Fitting a Minibinder to a Bacterial Peptidase Domain

The starting design is a 73-residue minibinder that lays a strand along the edge of a target strand, continues through a loop and brings its second helix across the neighboring surface. The target is a peptidase S24/S26A/S26B/S26C domain-containing protein from Gammaproteobacteria, possibly represented here by just one domain. Every structure, and every gain, loss or lack of change, is estimated by computation rather than measured.

The target sequence is: MDLNQALIRHPSATFILIAAGESMIDAGIHPGDKLIVDRSVEAVDGKIVIAALEGELTVKRLSRKANRVQLLPANPKFKSIDITEDSEMVIWGVVMNIIHTPS

The starting binder sequence is: QKVTKKEVDEQEKELKKEMKKAGIKVEKLKIQPGGDKYIEMLLNVEAIKNKKIVKMLTKFLDKAFKYLEQQAQ

Computed backbone of the complex, before any changes:
């Protein structure tokens, strides 16, 4: 089996990024990890997303509950981010796989 | 309207030039060649804090994926 076939379900909607921060450590995302991201997957509550927010790229868990949208870290040292009507947020896609290369 | 490979390549070149001007290192930013085509953006999430660059990256993604969707049909 080709690794691309195993990990990339929608090639024409998939891109790969590198994690740089520590905000998602408790979700298993460490600095240097490759993130396989699919823009065709609906970003529903609980998904880990890549978002462009206020001119920054970030990886966070999306919370969509009632009238409140938040970007949640998976690290107690980081704060949640409330998304309001005035926020400039574009969701790039949903993280489908995390590729960690042990050192 | 159809997106051509040339249009994607030109936008990639412009984006790389702007990223270099902003001091942002880009290891790889292109459509993966060969079989199943996907986009490699080997750049650090959360290390990019530049509104112009983030908007250009977003536009590049939209155009590149539109091109890839056309190729898959």
């Amino acid at each position: 089996m080709d690794l691309n076939q195993a990990l990339i379900r929608h090639p024409s909607a998939t891109f790969i990024l590198i994690a740089a921060g520590e905000s998602m450590i408790d979700a298993g995302i460490h600095p240097g990890d490759k993130l396989i991201v699919d823009r065709s997957v609906e970003a529903v509550d609980g998904k880990i997303v890549i978002a462009a927010l206020e001119g920054e790229l970030t990886v966070k868990r999306l919370s969509r509950k009632a009238n409140r949208v938040q970007l949640l870290p998976a690290n107690p040292k980081f704060k949640s981010i409330d998304i309001t009507e005035d926020s400039e947020m574009v969701i790039w896609g949903v993280v489908m796989n995390i590729i960690h290369t042990p050192s | 309207q159809k997106v051509t490979k040339k249009e994607v390549d030109e936008q990639e070149k412009e984006l790389k030039k702007e990223m270099k001007k902003a001091g942002i290192k880009v290891e790889k930013l292109k459509i993966q060649p060969g079989g199943d085509k996907y986009i490699e953006m080997l750049l650090n999430v959360e290390a990019i804090k530049n509104k112009k660059i983030v908007k250009m990256l977003t536009k590049f993604l939209d155009k590149a994926f539109k091109y890839l969707e056309q190729q898959a049909q």

Binder residues Ile39, Met41, Leu43 and Val45 form backbone hydrogen bonds along the target from Thr14 to Ala20. In the binder's second helix, Leu57, Thr58 and Leu61 gather around target Trp92, while Phe65 covers target Ser12 through Phe15. Each trial makes one or more swaps in the template, meaning the best design so far, and is compared with it.

What happens with arginine in place of binder Asp36? Predicted binding is essentially unchanged, and the template stays. Aspartate rests against target Pro11, and the longer arginine keeps that contact while reaching Gln5. This loop position appears to tolerate a reversal of charge.

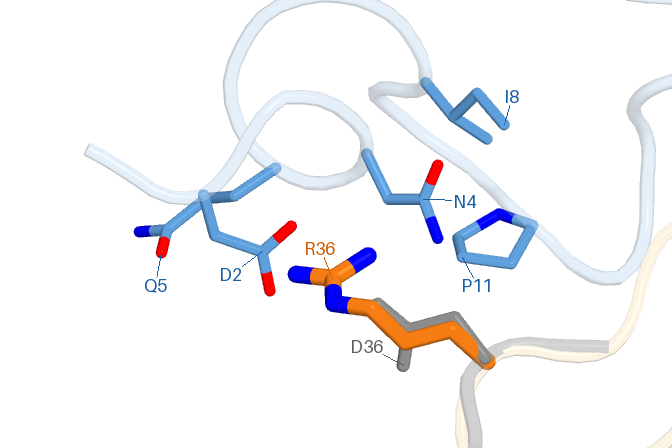
Arginine replaces binder Asp36 near target Gln5 and Pro11, with the old side chain gray, the new one orange and target residues blue. Here and below, any dashes link polar atoms that lie close in one sampled model; the text follows the consensus of the predictions, so the two can differ.

How does isoleucine fare in place of binder Val54? The swap is predicted to leave stability about the same and is not kept. The larger side chain still meets target Gly55 and Glu56 but trades Ala52 for target Leu57. Binder Ile48 loses its backbone hydrogen bond to that leucine, so gains and losses may cancel.

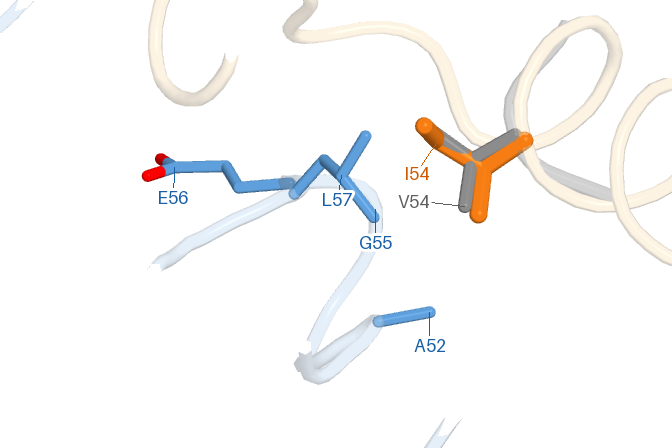
Isoleucine replaces binder Val54 beside target Ala52, Gly55, Glu56 and Leu57.

What about alanine in place of binder Val45, with phenylalanine in place of Glu69? Predicted binding holds level, so the template stands. Alanine gives up valine's contacts with target Leu17, Leu57, Thr58 and Val59 but retains the backbone bonds to Ile18 and Ala20, which may matter more. Residue 69 only grazes target Ser12 in either form, and binder Asp36 slips off Pro11.

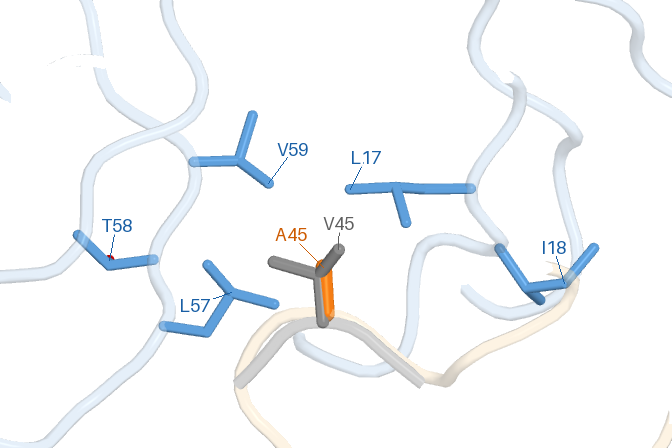
Alanine replaces binder Val45 near target Leu17, Ile18, Leu57, Thr58 and Val59.

What follows from glutamine in place of binder Val54 and tyrosine in place of Leu61? The pair is predicted to destabilize the complex severely and is dropped. Valine lay against target Ala52, Gly55 and Glu56, and leucine against Phe15 and Trp92, but the variant cannot be placed reliably on the target. Added bulk and polarity at two nonpolar positions could be responsible, though neither swap can be singled out.

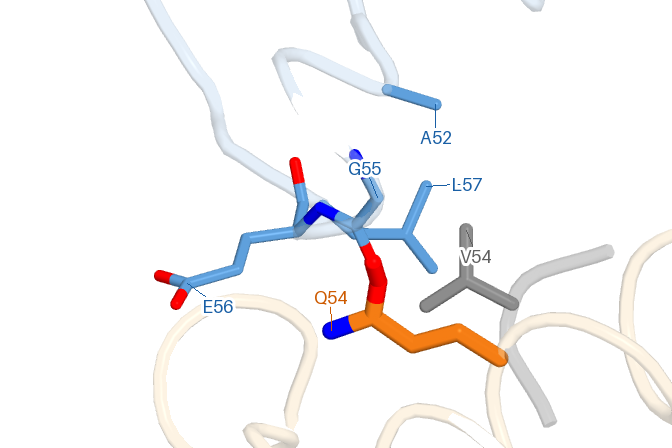
Glutamine replaces binder Val54, shown with target Ala52, Gly55, Glu56 and Leu57.

What does histidine do in place of binder Ala72? It makes no appreciable difference to predicted binding and is set aside. Both residues merely brush target Ser12, suggesting that the end of the helix offers a ring little to hold.

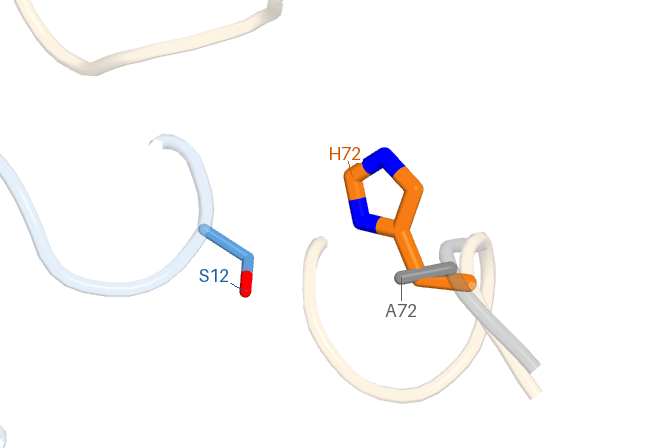
Histidine replaces binder Ala72 near target Ser12.

What comes of glutamate in place of both binder Asn44 and Thr58? Together the swaps are predicted to strengthen binding, and this design becomes the template. In the loop, Glu44 keeps asparagine's contact with target Ala20 and adds Ile18. In the helix, Glu58 lies against target Trp92 and hydrogen-bonds to it, as threonine did.

Binder Leu42 also gains target Ile16, while binder Val45 leaves Val59 and binder Asn50 and Val54 lose their links to Gly55. A closer fit along the strand or a better reach to the tryptophan's ring NH could explain the gain, but the credit belongs to the pair.

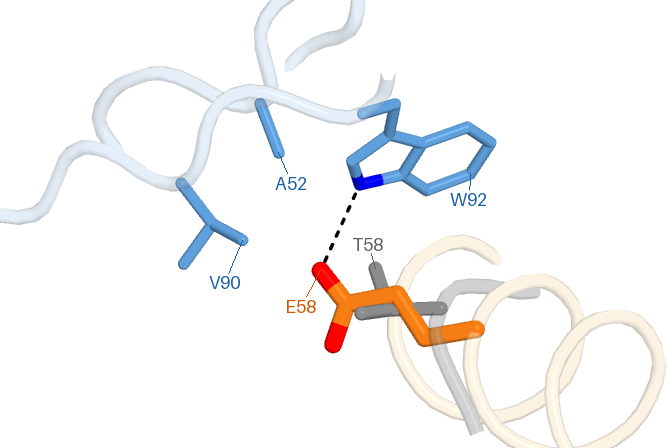
Glutamate replaces binder Thr58 beside target Ala52, Val90 and Trp92.

What is the effect of arginine in place of binder Glu12? The predicted effect is neutral, and glutamate stays. This position in the first helix makes no lasting contact with the target with either charge.

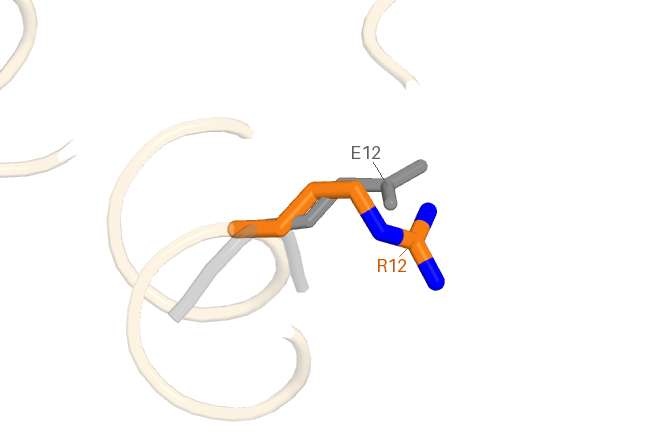
Arginine replaces binder Glu12, with no target residue close enough to be drawn.

How does valine do in place of binder Leu57? It is predicted to weaken binding and is not carried forward. Valine still touches target Trp92, but binder Met41 loses that ring and Leu42 loses target Ile16. Binder Val45 regains contact with Val59 and a backbone bond to Ala20, evidently without making up the difference. The shorter side chain may loosen the nonpolar cluster around the tryptophan.

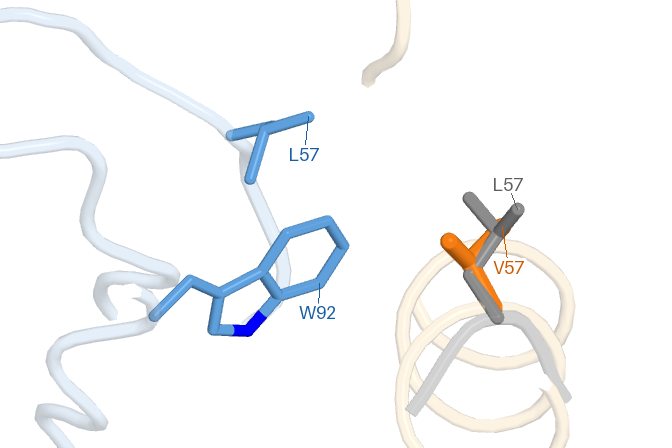
Valine replaces binder Leu57 near target Leu57 and Trp92.

What happens with serine in place of binder Leu43 and aspartate in place of Glu58? These swaps are predicted to destabilize the complex, so the template is retained. Serine keeps the backbone bond to target Ile18 but gives up leucine's contact with Leu17. Aspartate touches Trp92 without hydrogen-bonding to it. Binder Met41, Leu42 and Val45 also shed contacts, although Val54 recovers target Gly55. Either shortened side chain, or both, could account for the decline.

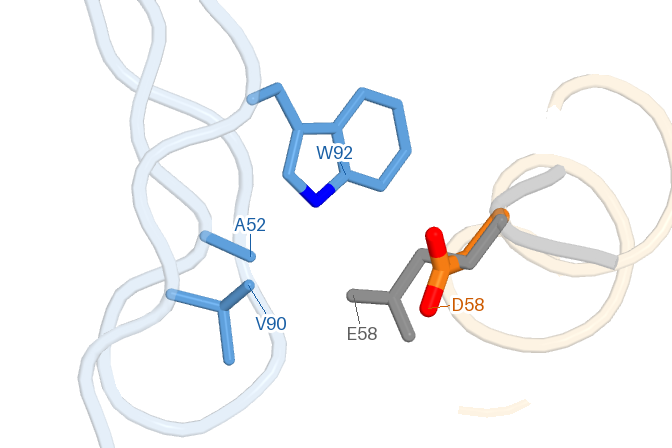
Aspartate replaces binder Glu58 beside target Ala52, Val90 and Trp92.

What about threonine in place of binder Asp36, with methionine in place of Lys37? The combination is predicted to weaken binding and is discarded. Threonine removes a negative charge near target Asp2, keeps the contact with Asn4 and adds Pro11. Methionine, like lysine, only skims Pro11 and Ser12. These local changes do not explain the result, though farther away binder Met41 again loses Trp92.

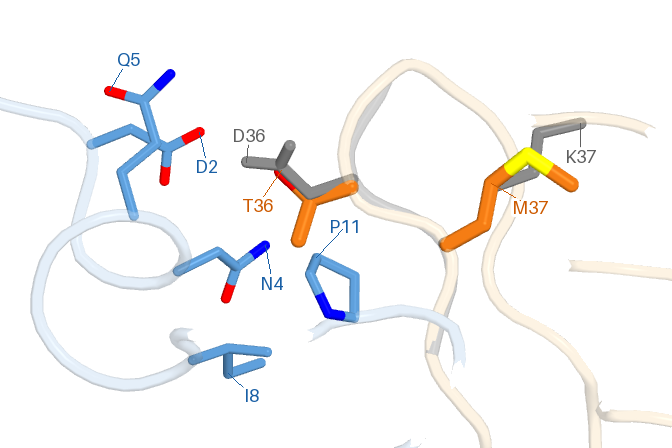
Threonine and methionine replace binder Asp36 and Lys37 near target Asp2, Asn4, Gln5, Ile8 and Pro11.

What does phenylalanine do in place of binder Leu43? This swap is predicted to stabilize the complex, and it joins the two glutamates in the template. Like leucine, phenylalanine lies against target Leu17 and makes a backbone bond to Ile18, but its broad ring may cover the nonpolar surface more fully. The loop also adjusts: binder Glu46 meets target Ala20 and Asn50 recovers its backbone bond to Gly55, while Glu44 leaves Ile18 and Glu46 loses its backbone bond to target Leu57.

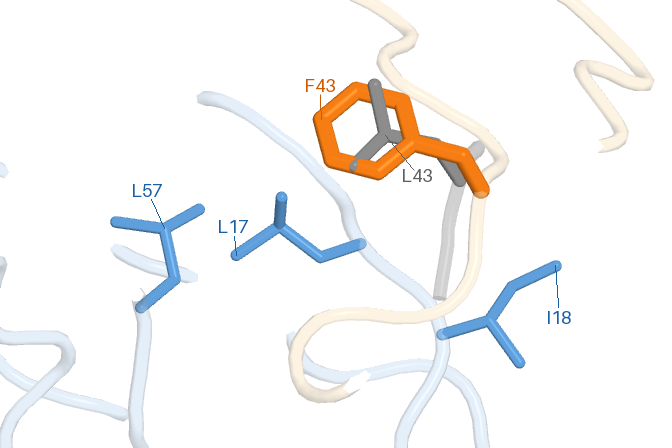
Phenylalanine replaces binder Leu43 near target Leu17, Ile18 and Leu57.

How do glutamate in place of binder Asp36 and phenylalanine in place of Leu61 fare? They are predicted to weaken binding sharply, and neither is kept. Glu36 touches target Asn4 instead of Pro11 and no longer sits close to Asp2. Phe61 meets target Phe15 and Trp92 as leucine did, but binder Met41 loses the tryptophan, while Val45 gains Val59. A ring at 61 may crowd this cluster. That would fit the earlier tyrosine result, although both rings came with a second swap.

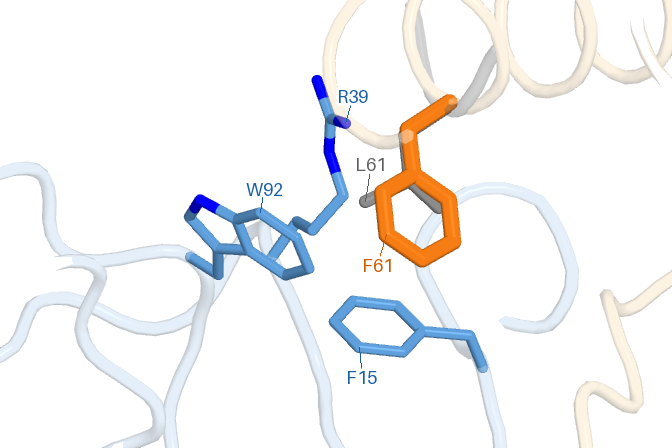
Phenylalanine replaces binder Leu61 among target Phe15, Arg39 and Trp92.

What follows from valine in place of binder Ile48 and serine in place of Asn50? Predicted stability is about the same, leaving the template in place. Residue 48 still touches target Leu57 and bonds to its backbone, residue 50 keeps its backbone bond to Gly55, and binder Val45 picks up Val59. Such bonds need no particular side chain, which probably explains the tolerance.

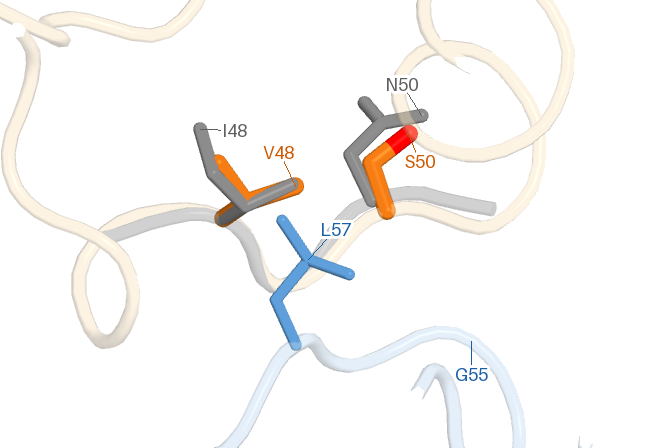
Valine and serine replace binder Ile48 and Asn50 beside target Gly55 and Leu57.

What comes of isoleucine in place of binder Val54, with glutamine in place of Ala72? No clear change in binding is predicted, and the swaps are left behind. In this template valine touches only target Gly55, whereas isoleucine also reaches Ala52 and Glu56. Gln72 adds a hydrogen bond to target Ser12, though a bond at the rim may be worth little more than one to water.

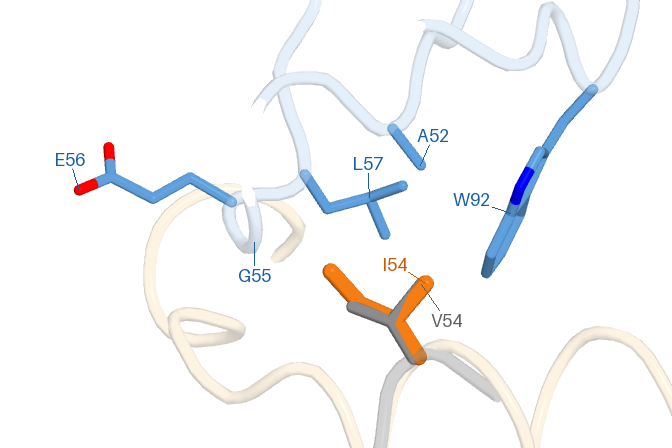
Isoleucine replaces binder Val54 near target Ala52, Gly55, Glu56, Leu57 and Trp92.

What about isoleucine in place of binder Val54, with aspartate in place of Glu69? The complex is predicted to be about as stable as the template, which stays. Isoleucine again extends to target Ala52 and Glu56. Aspartate comes just within reach of Ser12, where glutamate had no steady contact, and apparently contributes little.

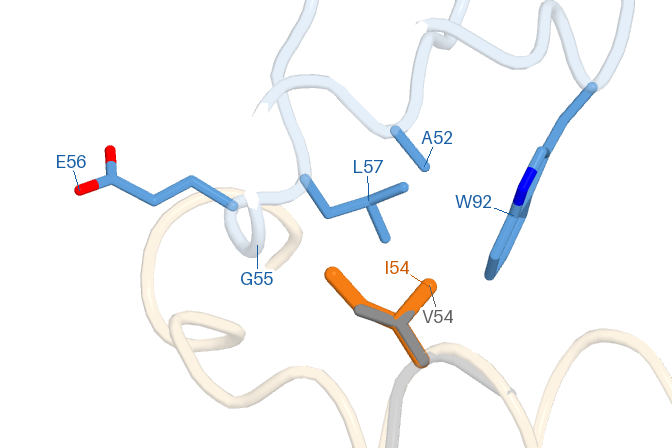
Isoleucine stands in for binder Val54 among target Ala52, Gly55, Glu56, Leu57 and Trp92.

How does serine in place of binder Asn50 combine with isoleucine in place of Val54? The pair is predicted to have no notable effect on binding and is not adopted. Serine preserves the backbone bond to target Gly55, and isoleucine adds the same neighbors as before. Touching more residues does not by itself improve the prediction.

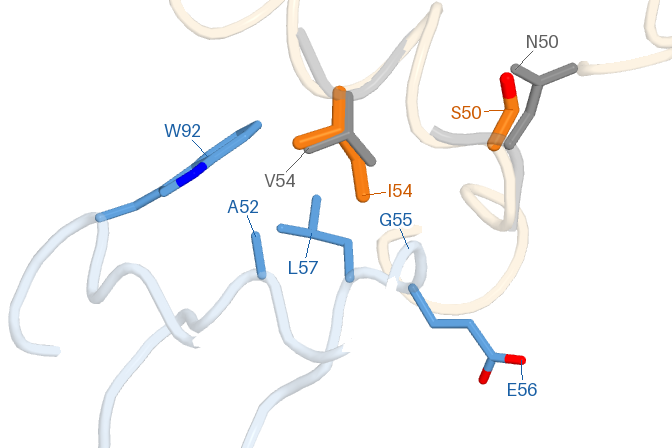
Serine and isoleucine replace binder Asn50 and Val54 near target Ala52, Gly55, Glu56, Leu57 and Trp92.

What happens with serine in place of binder Lys51 and isoleucine in place of Val54? Predicted binding remains level, and the template is unchanged. Serine gives up lysine's salt bridge to target Glu88 and most of its contact with Gly55. Isoleucine adds Ala52 and Glu56, and binder Val45 gains Val59. The bridge may be dispensable, perhaps because binder Lys55 can also pair with Glu88.

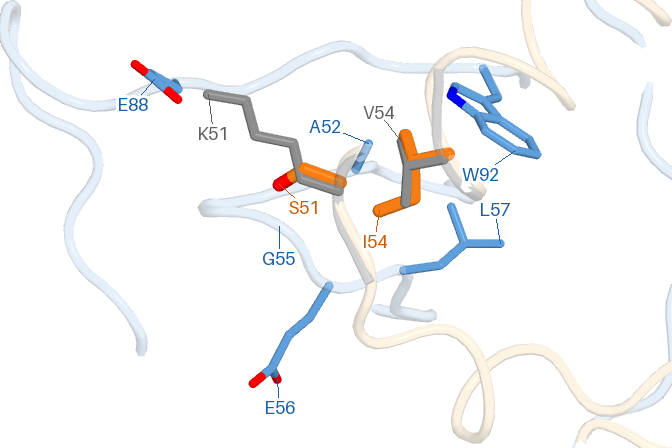
Serine and isoleucine replace binder Lys51 and Val54 near target Ala52, Gly55, Glu56, Leu57, Glu88 and Trp92.

The best design overall carries phenylalanine in place of Leu43 and glutamate in place of Asn44 and Thr58. It is predicted to bind much more strongly than the starting design, with a confidently modelled interface.

Its sequence is: QKVTKKEVDEQEKELKKEMKKAGIKVEKLKIQPGGDKYIEMLFEVEAIKNKKIVKMLEKFLDKAFKYLEQQAQ

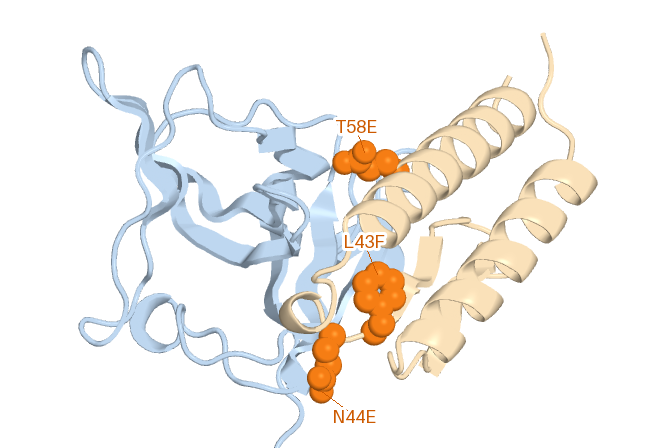
The final complex shows the target in pale blue, the binder in pale orange and the side chains that differ from the start as orange spheres.

Against this target, the predictions favor a binder whose backbone at 39, 41, 43 and 45 pairs with target Thr14 through Ile18, and whose loop at 48 and 50 bonds to target Leu57 and Gly55. They favor a large nonpolar side chain at 43, with phenylalanine preferred to leucine over target Leu17, and glutamates at 44 and 58 as a pair, the latter hydrogen-bonding to Trp92.

Around that tryptophan they favor keeping binder Met41, Leu57 and Leu61. Every reliably placed variant with weaker predicted binding loses the contact between Met41 and Trp92, making it a useful warning sign, though not a proven cause. Binder Tyr38 and Phe65 supply further nonpolar contact and Asp62 pairs with target Arg39, but their alternatives are untested. Valine or isoleucine serves at 54, and the substitutions tried at 12, 45, 48, 50, 51, 69 and 72 are tolerated without predicted benefit.

The predictions argue against shortening binder Leu57 to valine and, with less certainty because the swaps came in pairs, against aromatic rings at 61, shorter side chains at 43 and 58, and threonine at 36 together with methionine at 37.